# Mutating a helical minibinder against a shark Ig domain

The starting design is an 86-residue minibinder that rests two helices against a largely helical patch of its target, an Ig-like domain from the Ig heavy chain C region of Heterodontus francisci. All structures, and all verdicts on binding, are computed rather than measured.

Target: PAIKLLPPSIEQVLLEATVTLTCVVSNAPYGVNVSWTQEQKPLKSEIAVQPGEDPDSVISTVDISTQAWLSEAVFYCVVSHQDLPTPLRDSIH

Starting design: SRSRRRRLLRRARRDKRMVRRLIELYENDREFYRRAVRELRRRYPEEMRAFIGEGEIDEEKLRRFYEALKEMLRVLERMERELESN

Folding the sequences together gives this model.
């Protein structure tokens, strides 16, 4: 499995009070858990079931304030599953 | 074609909303404008280099981009009118 973190659209950043971050997990085993943090603070955790564009991919999204996104904070997507020896992690700022 | 014309019109309207928002931010919330311009440079470094270059984003660069935004708005408004008139 692998992670691809996507930033919010520039339209959201300019026009909306909240923006959406997207974590795409390719080659995902069934029942993968996706956790989101802002720096060290937990934001969201879920079992990712929403299919991505590719056949074996799933996605998770989290909504954050536009102000938080523009503050240069680092956001993490952490992917875990019992079949993974260590969780996968990626970050975006 | 009619499909291409509609697509171009939707894009022009979207760009116009974003340009107007940036103009409003320069005038009413300069700190937010600065952060938005920094975000734009991160996303579109080639496109933004002509306006604000690389390095620290100072007030001169912010003003220069603001003037460019006003000109872009005039162009977009003309484009929208032309696309609507047929």
């Amino acid at each position: 499995p692998a992670i691809k973190l996507l930033p919010p659209s520039i339209e959201q950043v300019l026009l909306e009070a909240t923006v959406t971050l997207t974590c795409v997990v390719s080659n995902a085993p069934y029942g993968v858990n996706v956790s989101w943090t802002q720096e060290q603070k937990p934001l969201k955790s879920e079992i990712a079931v929403q299919p991505g564009e590719d056949p074996d991919s799933v996605i998770s999204t989290v909504d954050i304030s536009t102000q938080a996104w523009l503050s240069e904070a680092v956001f993490y997507c952490v992917v875990s599953h019992q079949d993974l020896p260590t969780p996968l992690r990626d970050s975006i700022h | 074609s009619r499909s291409r014309r509609r697509r171009l019109l939707r894009r022009a309207r979207r760009d116009k909303r974003m340009v107007r928002r940036l103009i409003e931010l320069y005038e009413n919330d300069r700190e937010f404008y600065r952060r938005a311009v920094r975000e734009l440079r991160r996303r579109y470094p080639e496109e933004m280099r002509a306006f604000i270059g690389e390095g620290e984003i100072d007030e001169e660069k912010l003003r220069r981009f603001y003037e460019a935004l006003k000109e872009m708005l005039r162009v977009l408004e003309r484009m929208e009118r032309e696309l609507e008139s047929n």

On binder helix 1, Arg14, Met18, Arg21 and Leu22 cover target Glu11, Leu14 and Leu15. On helix 2, Phe32, Arg35 and Glu39 gather around target Leu70, while Arg38 forms a salt bridge with target Glu72. Binder Leu40 and loop residue Tyr44 meet target Ile10.

## Design 1: Arg35Leu and Arg43Asn

Carrying Arg35Leu and Arg43Asn, the binder forms a predicted interaction that roughly matches that of the starting design. Leu35 lies against target Leu70, as the arginine did. Asn43 trades contact with target Pro7 and a hydrogen bond to the Pro8 backbone for contact with Ile10. Binder Arg38 gains a hydrogen bond to the target Leu70 backbone, so gains and losses may cancel. The start remains the incumbent, the best design so far.

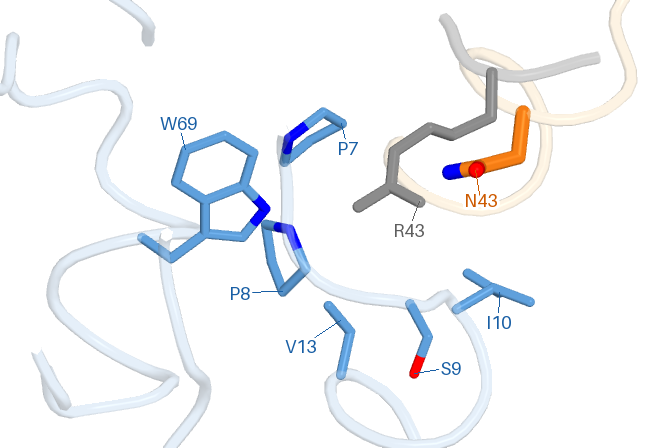
Arg43Asn near target Pro7, Pro8 and Ile10, with the old side chain gray, the new one orange and target residues blue. In every panel, a dashed line is a polar contact in that particular model; the text follows the consensus of the predictions, so the two can differ.

## Design 2: Arg17Lys, Met18Pro and Leu40Pro

Taken together, Arg17Lys, Met18Pro and Leu40Pro appear to strongly disfavor modelled binding, and no reliable pose emerges. Arg17 only grazed target Leu15, but Met18 covered target Glu11, Leu14 and Leu15, and Leu40 met target Ile10. Proline lacks the backbone NH that a helix uses, so both binding helices are probably disturbed.

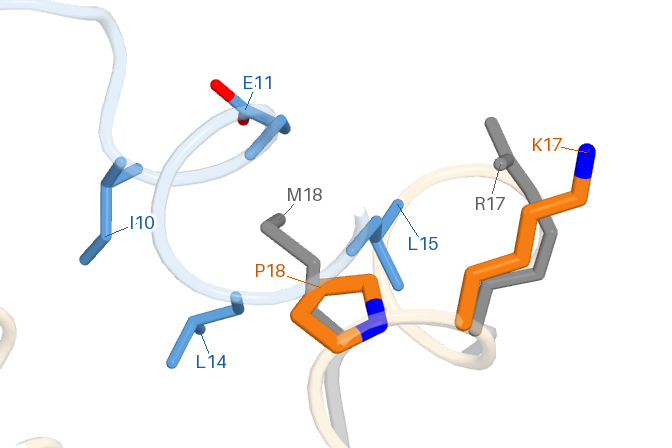
Met18Pro and Arg17Lys beside target Glu11, Leu14 and Leu15.

## Design 3: Arg35Tyr and Arg43Tyr

When it comes to Arg35Tyr and Arg43Tyr, predicted binding gets much worse. The binder cannot be placed with confidence. Arg35 lay against target Leu70, and Arg43 reached target Pro7 and Pro8; a rigid ring may fit poorly where either flexible chain used to sit.

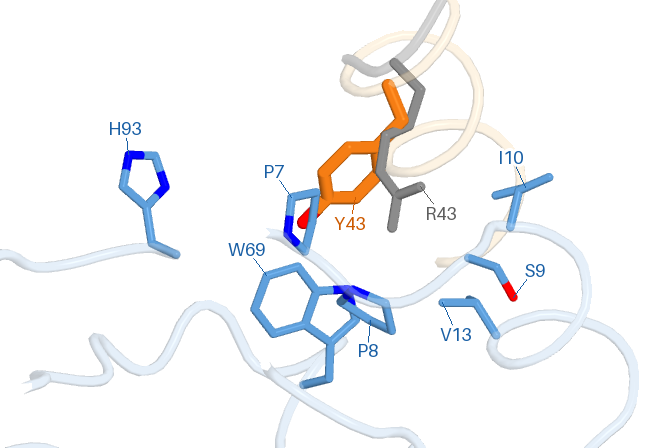
Arg43Tyr, overlaid on the earlier design's pose, near target Pro7, Pro8 and Ile10.

## Design 4: Leu22Asn and Arg42Lys

With Leu22Asn and Arg42Lys, the predicted interaction is far weaker than the incumbent's, and its geometry is uncertain. Leu22 rested on target Leu14, whereas Arg42 hardly reached target His93. Since lysine keeps the charge, putting a polar amide into a leucine pairing is the likelier cause.

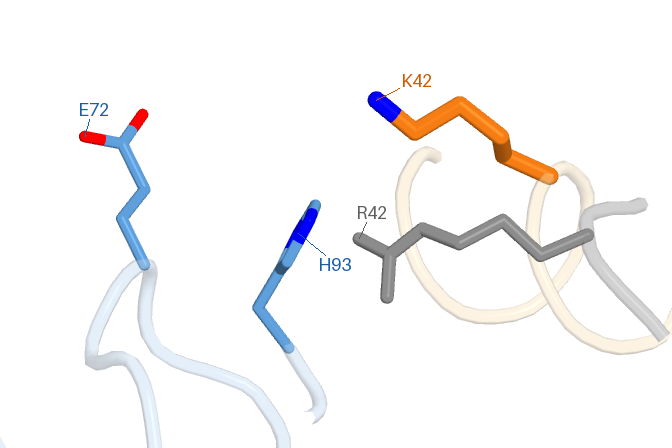
Arg42Lys beside target Glu72 and His93.

## Design 5: Leu22Ser and Tyr44Met

As a pair, Leu22Ser and Tyr44Met appear to disfavor computed binding. Met44 keeps the tyrosine's contact with target Ile10, which binder Arg43 now also touches. The small, polar Ser22 only brushes target Leu14, again suggesting that this position needs hydrophobic bulk.

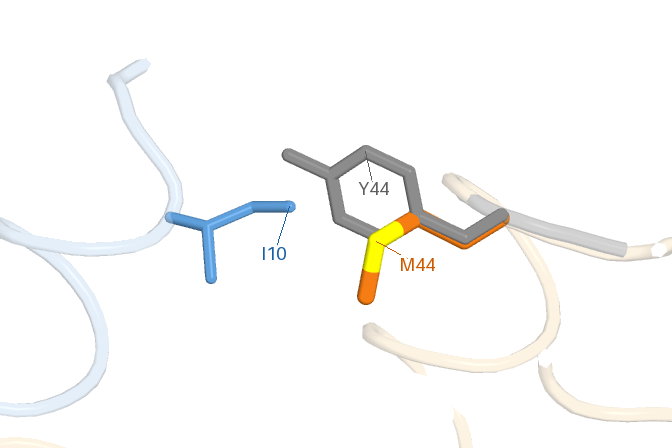
Tyr44Met beside target Ile10.

## Design 6: Met18Leu and Ser85Gly

With Met18Leu and Ser85Gly, predicted binding gets better, and this design becomes the incumbent. Leu18 covers target Glu11, Leu14 and Leu15 just as methionine did, while loop position 85 has no lasting target contact in either form. Binder Arg43 shifts its packing from target Pro7 to Ile10, where binder Tyr44 loosens. Leucine may offer similar hydrophobic cover with less flexibility, but the contacts do not clearly explain the gain.

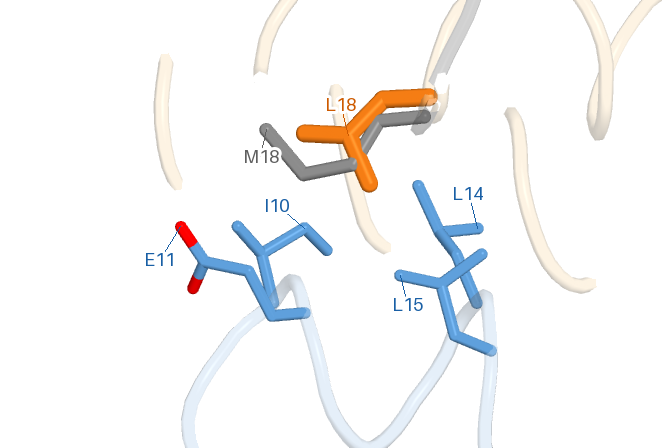
Met18Leu among target Ile10, Glu11, Leu14 and Leu15.

## Design 7: Leu22Asp, Glu39Asp and Arg43Val

Carrying Leu22Asp, Glu39Asp and Arg43Val, the binder is expected to bind far more weakly than the incumbent, and has no dependable pose. Asp22 would put a charge beside hydrophobic target Leu14. Asp39 may be too short to keep the hydrogen bond to target Trp69, and Val43 cannot replace arginine's bond to the target Pro8 backbone.

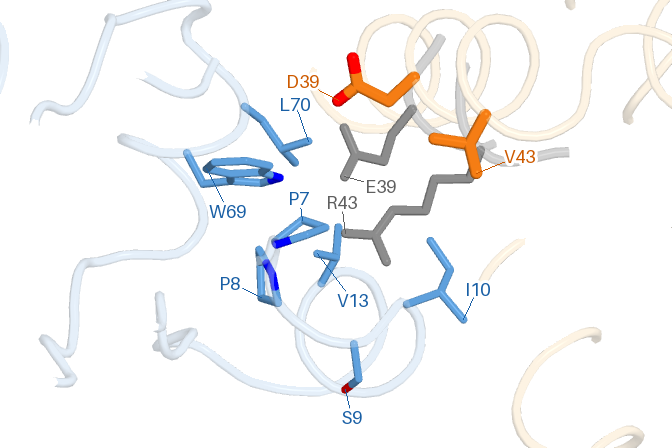
Arg43Val and Glu39Asp, overlaid on the earlier design's pose, near target Pro8, Ile10 and Trp69.

## Design 8: Arg21Val and Tyr44Ala

Taken together, Arg21Val and Tyr44Ala appear to heavily disfavor predicted binding, leaving the placement unresolved. Arg21 lay across target Leu14 and Leu15 and hydrogen-bonded to the Leu14 backbone. Valine has neither that reach nor a side-chain donor, which probably matters more than losing Tyr44's marginal contact with target Ile10.

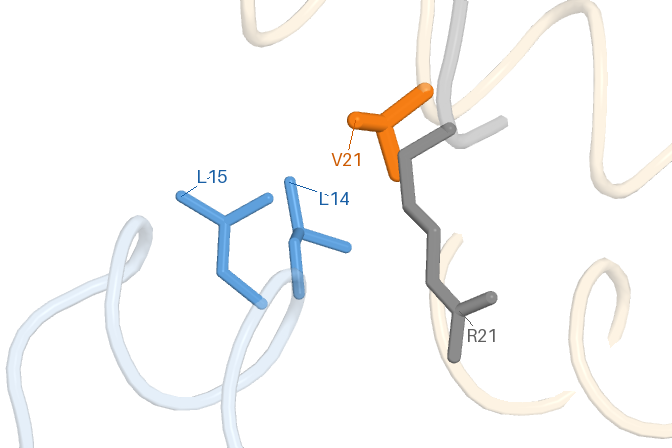
Arg21Val beside target Leu14 and Leu15.

## Design 9: Arg14Lys, Leu18Tyr and Arg38Asn

When it comes to Arg14Lys, Leu18Tyr and Arg38Asn, modelled binding gets much worse, with no trustworthy pose. Arg14 and Arg38 formed salt bridges with target Glu11 and Glu72, respectively. Lysine could keep the first, but neutral asparagine cannot keep the second. Tyr18 may also crowd the space leucine filled beside target Leu14 and Leu15.

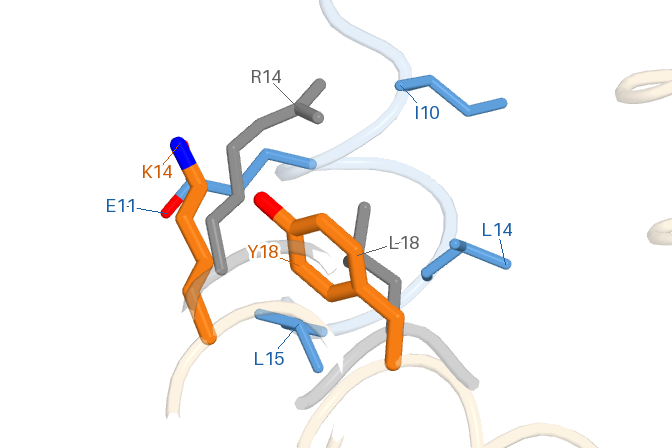
Leu18Tyr and Arg14Lys near target Glu11, Leu14 and Leu15.

## Design 10: Arg17Lys, Leu18Tyr and Arg35Glu

Carrying Arg17Lys, Leu18Tyr and Arg35Glu, the binder forms a far weaker predicted interaction than the incumbent, and its position is unclear. Arg17 only skimmed target Leu15, so lysine seems a mild change. Suspicion falls on the bulky ring at position 18 and on the charge reversal beside target Leu70.

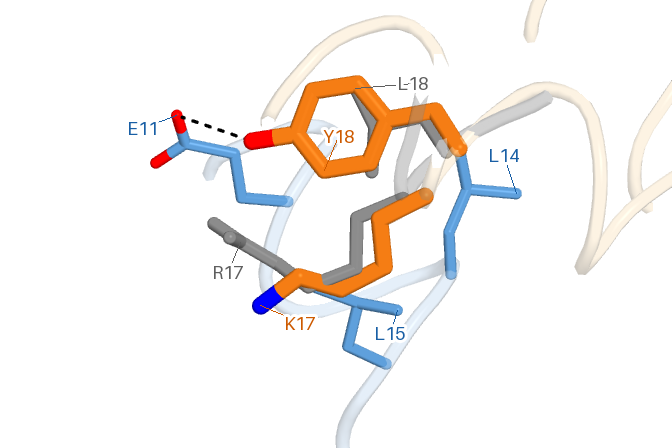
Leu18Tyr and Arg17Lys near target Glu11, Leu14 and Leu15.

## Design 11: Glu39Leu and Arg42Ser

In combination, Glu39Leu and Arg42Ser appear to sharply disfavor computed binding, and no convincing complex forms. Glu39 hydrogen-bonded to target Trp69, and Arg42 to the backbone of target His93. Leucine has no polar group and serine is probably too short, so both links are likely lost.

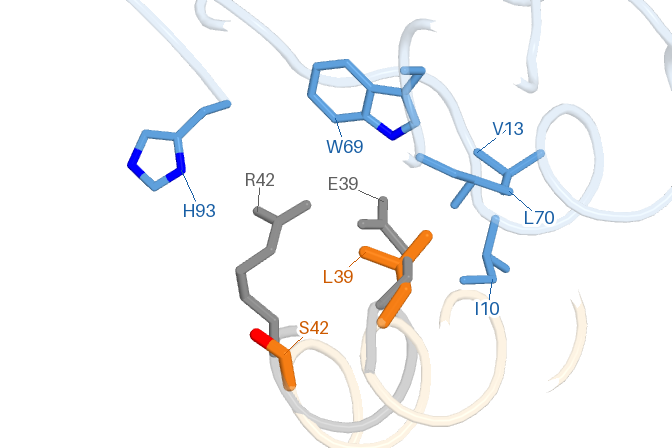
Glu39Leu and Arg42Ser near target Trp69, Leu70 and His93.

## Design 12: Arg17Met and Arg35Leu

With Arg17Met and Arg35Leu, predicted binding gets better, and both join Leu18 and Gly85 in the new incumbent. Met17 settles against target Leu15, which arginine scarcely reached, and Leu35 takes over the contact with target Leu70. Each mutation puts a nonpolar side chain against a target leucine, so either or both could account for the gain.

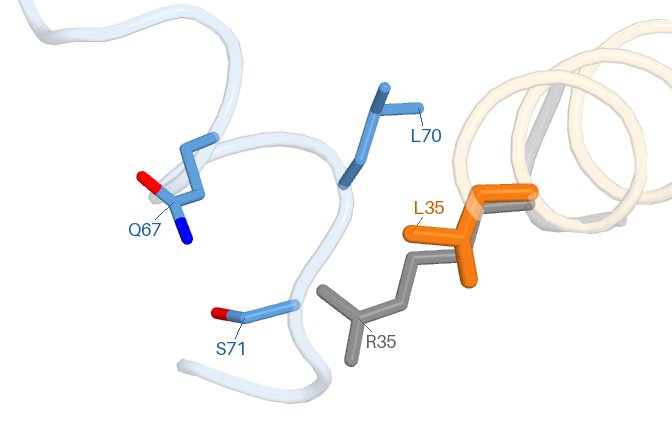
Arg35Leu beside target Gln67, Leu70 and Ser71.

## Design 13: Leu18Met, Phe32Tyr and Leu35Arg

Carrying Leu18Met, Phe32Tyr and Leu35Arg, the binder is predicted to bind far more weakly than the incumbent. Met18 keeps target Glu11 and Leu14 but loses Leu15, and Arg35 still meets target Leu70. Tyr32 also holds that leucine, but leaves target Thr66 and hydrogen-bonds to the Val13 backbone. The other two mutations restore starting residues, so the added hydroxyl is a plausible, though unisolated, cost.

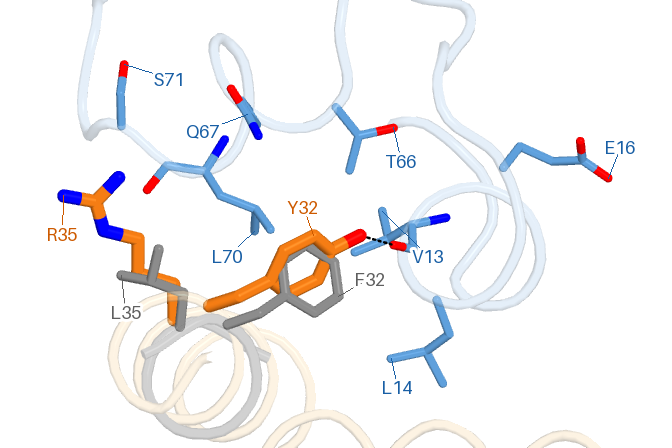
Phe32Tyr and Leu35Arg near target Val13, Thr66 and Leu70.

## Design 14: Met17Arg, Leu18Met and Glu39Tyr

Taken together, Met17Arg, Leu18Met and Glu39Tyr appear to favor predicted binding, and all three carry forward in the new incumbent. Tyr39 keeps glutamate's contacts with target Trp69 and Leu70, including the Trp69 hydrogen bond, and adds Ile10 and Val13. Arg17 withdraws from target Leu15, while Met18 adds target Ile10.

Elsewhere, binder Arg42 gains a salt bridge with target Glu72 and binder Tyr44 returns to target Ile10, although binder Arg21, Phe32 and Arg38 give up some contact. The tyrosine, which spans a hydrophobic patch while still hydrogen bonding, is the likeliest contributor, but it is not tested alone.

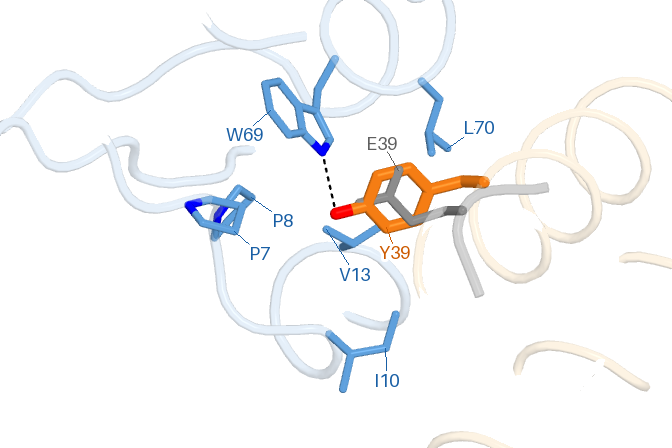
Glu39Tyr among target Ile10, Val13, Trp69 and Leu70.

## Design 15: Met18Trp and Arg42His

When it comes to Met18Trp and Arg42His, computed binding gets much worse, and the pose becomes unreliable. Tryptophan may be too large for methionine's place among target Ile10, Glu11, Leu14 and Leu15. Histidine, shorter and mostly neutral, is unlikely to link target Glu72 and His93 as arginine did.

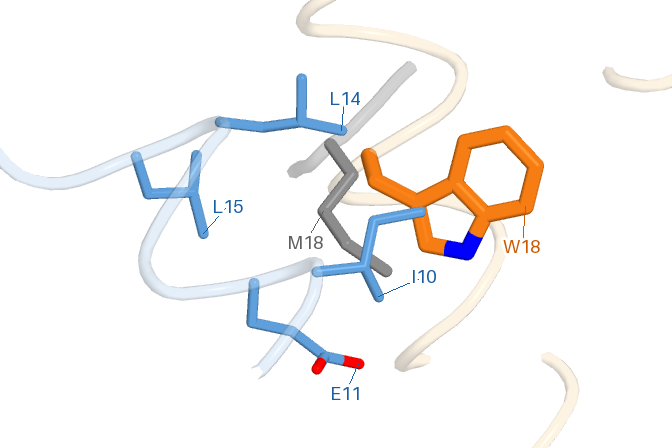
Met18Trp among target Ile10, Glu11, Leu14 and Leu15.

## Design 16: Leu35Arg and Arg43Trp

With Leu35Arg and Arg43Trp, the modelled interaction is far weaker than the incumbent's. Arg35 retains target Leu70, and Trp43 reaches target Pro7 and Ile92, whereas the incumbent's Arg43 has no stable contact. However, binder Tyr39 loses its hydrogen bond to target Trp69, and binder Arg42 its salt bridge with target Glu72. The new packing and a new Arg42 hydrogen bond to target His93 apparently do not compensate.

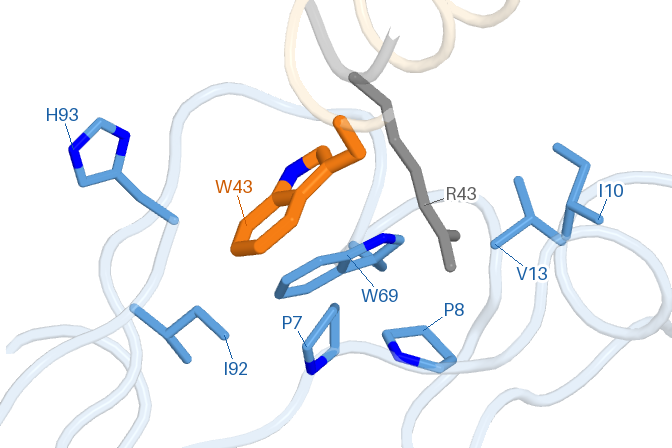
Arg43Trp near target Pro7, Trp69 and Ile92.

## Design 17: Ala36Ile and Leu40Tyr

As a pair, Ala36Ile and Leu40Tyr appear to strongly disfavor predicted binding. Ile36 presses on target Val13, Leu14 and Leu70, where alanine made little contact, and Tyr40 keeps target Ile10. Meanwhile, binder Met18 and Tyr44 lose target Leu15 and Ile10, respectively. Extra bulk in the middle may prop the surrounding interface apart.

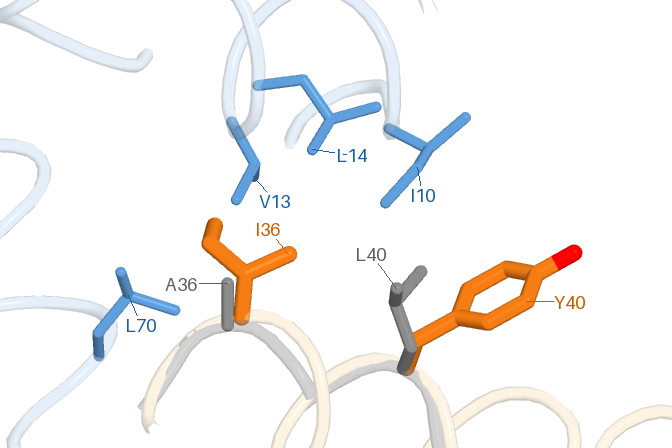
Ala36Ile and Leu40Tyr near target Ile10, Val13, Leu14 and Leu70.

## Design 18: Arg17Leu, Leu40Phe and Arg43Asn

With Arg17Leu, Leu40Phe and Arg43Asn, expected binding gets much worse. Position 17 still only grazes target Leu15, and position 43 remains unengaged. Phe40 extends from target Ile10 to Leu14, but binder Tyr39 loses target Ile10, suggesting that a ring here displaces its neighbor.

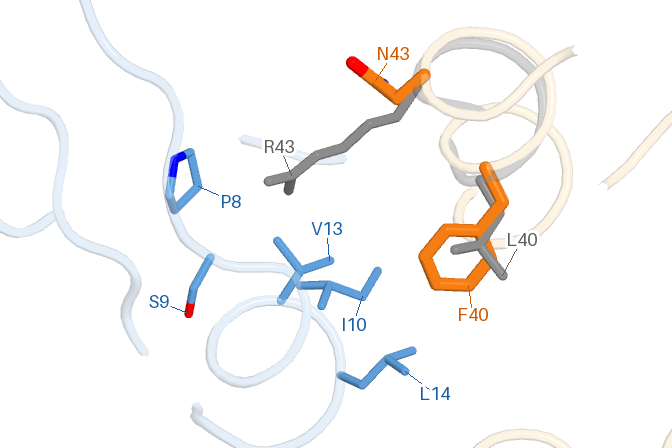
Leu40Phe and Arg43Asn near target Pro8, Ile10 and Leu14.

## Design 19: Phe32Tyr and Tyr39His

Carrying Phe32Tyr and Tyr39His, the binder forms a far weaker predicted interaction than the incumbent and cannot be reliably placed. Histidine probably cannot cover target Ile10, Val13, Trp69 and Leu70 as tyrosine did. Tyr32 again adds a hydroxyl to a ring that met target Leu70, so both mutations may contribute.

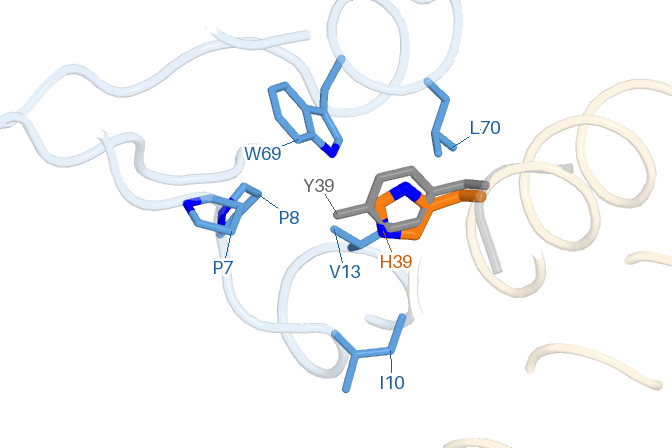
Tyr39His among target Ile10, Val13, Trp69 and Leu70.

## The final design and what the target wants

Design 14 is the best overall, with predicted binding far better than the start's. It retains Arg35Leu, Glu39Tyr and Ser85Gly, while positions 17 and 18 are back to their starting residues.

Final design: SRSRRRRLLRRARRDKRMVRRLIELYENDREFYRLAVRYLRRRYPEEMRAFIGEGEIDEEKLRRFYEALKEMLRVLERMERELEGN

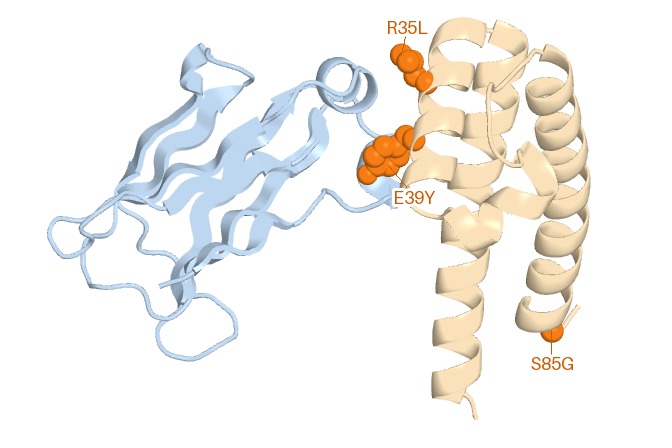
The final complex, with the target pale blue, the binder pale orange and side chains that differ from the start as orange spheres.

The predictions favor a closely fitted hydrophobic center. In the confidently modelled final interface, binder Tyr39 spans target Ile10, Val13, Trp69 and Leu70 and hydrogen-bonds to Trp69. Binder Phe32 and Leu35 cover target Leu70. Methionine or leucine at binder position 18, with leucines at 22 and 40, suits the target helix running from Ile10 to Leu15, and binder Tyr44 adds cover at its Ile10 end.

Around this center, they favor long, positively charged side chains. Binder Arg14 pairs with target Glu11, and binder Arg38 and Arg42 with target Glu72. Binder Arg21 and Arg42 hydrogen-bond to the target backbone at Leu14 and His93, respectively.

They disfavor prolines in the binding helices, polar residues at 22, aromatic rings at 18 or 40, tyrosine at 32, aspartate, leucine or histidine at 39, and shortening the arginines that make polar links. These warnings are inferred from combined mutations. New contacts alone do not ensure better predicted binding, especially when they displace existing ones.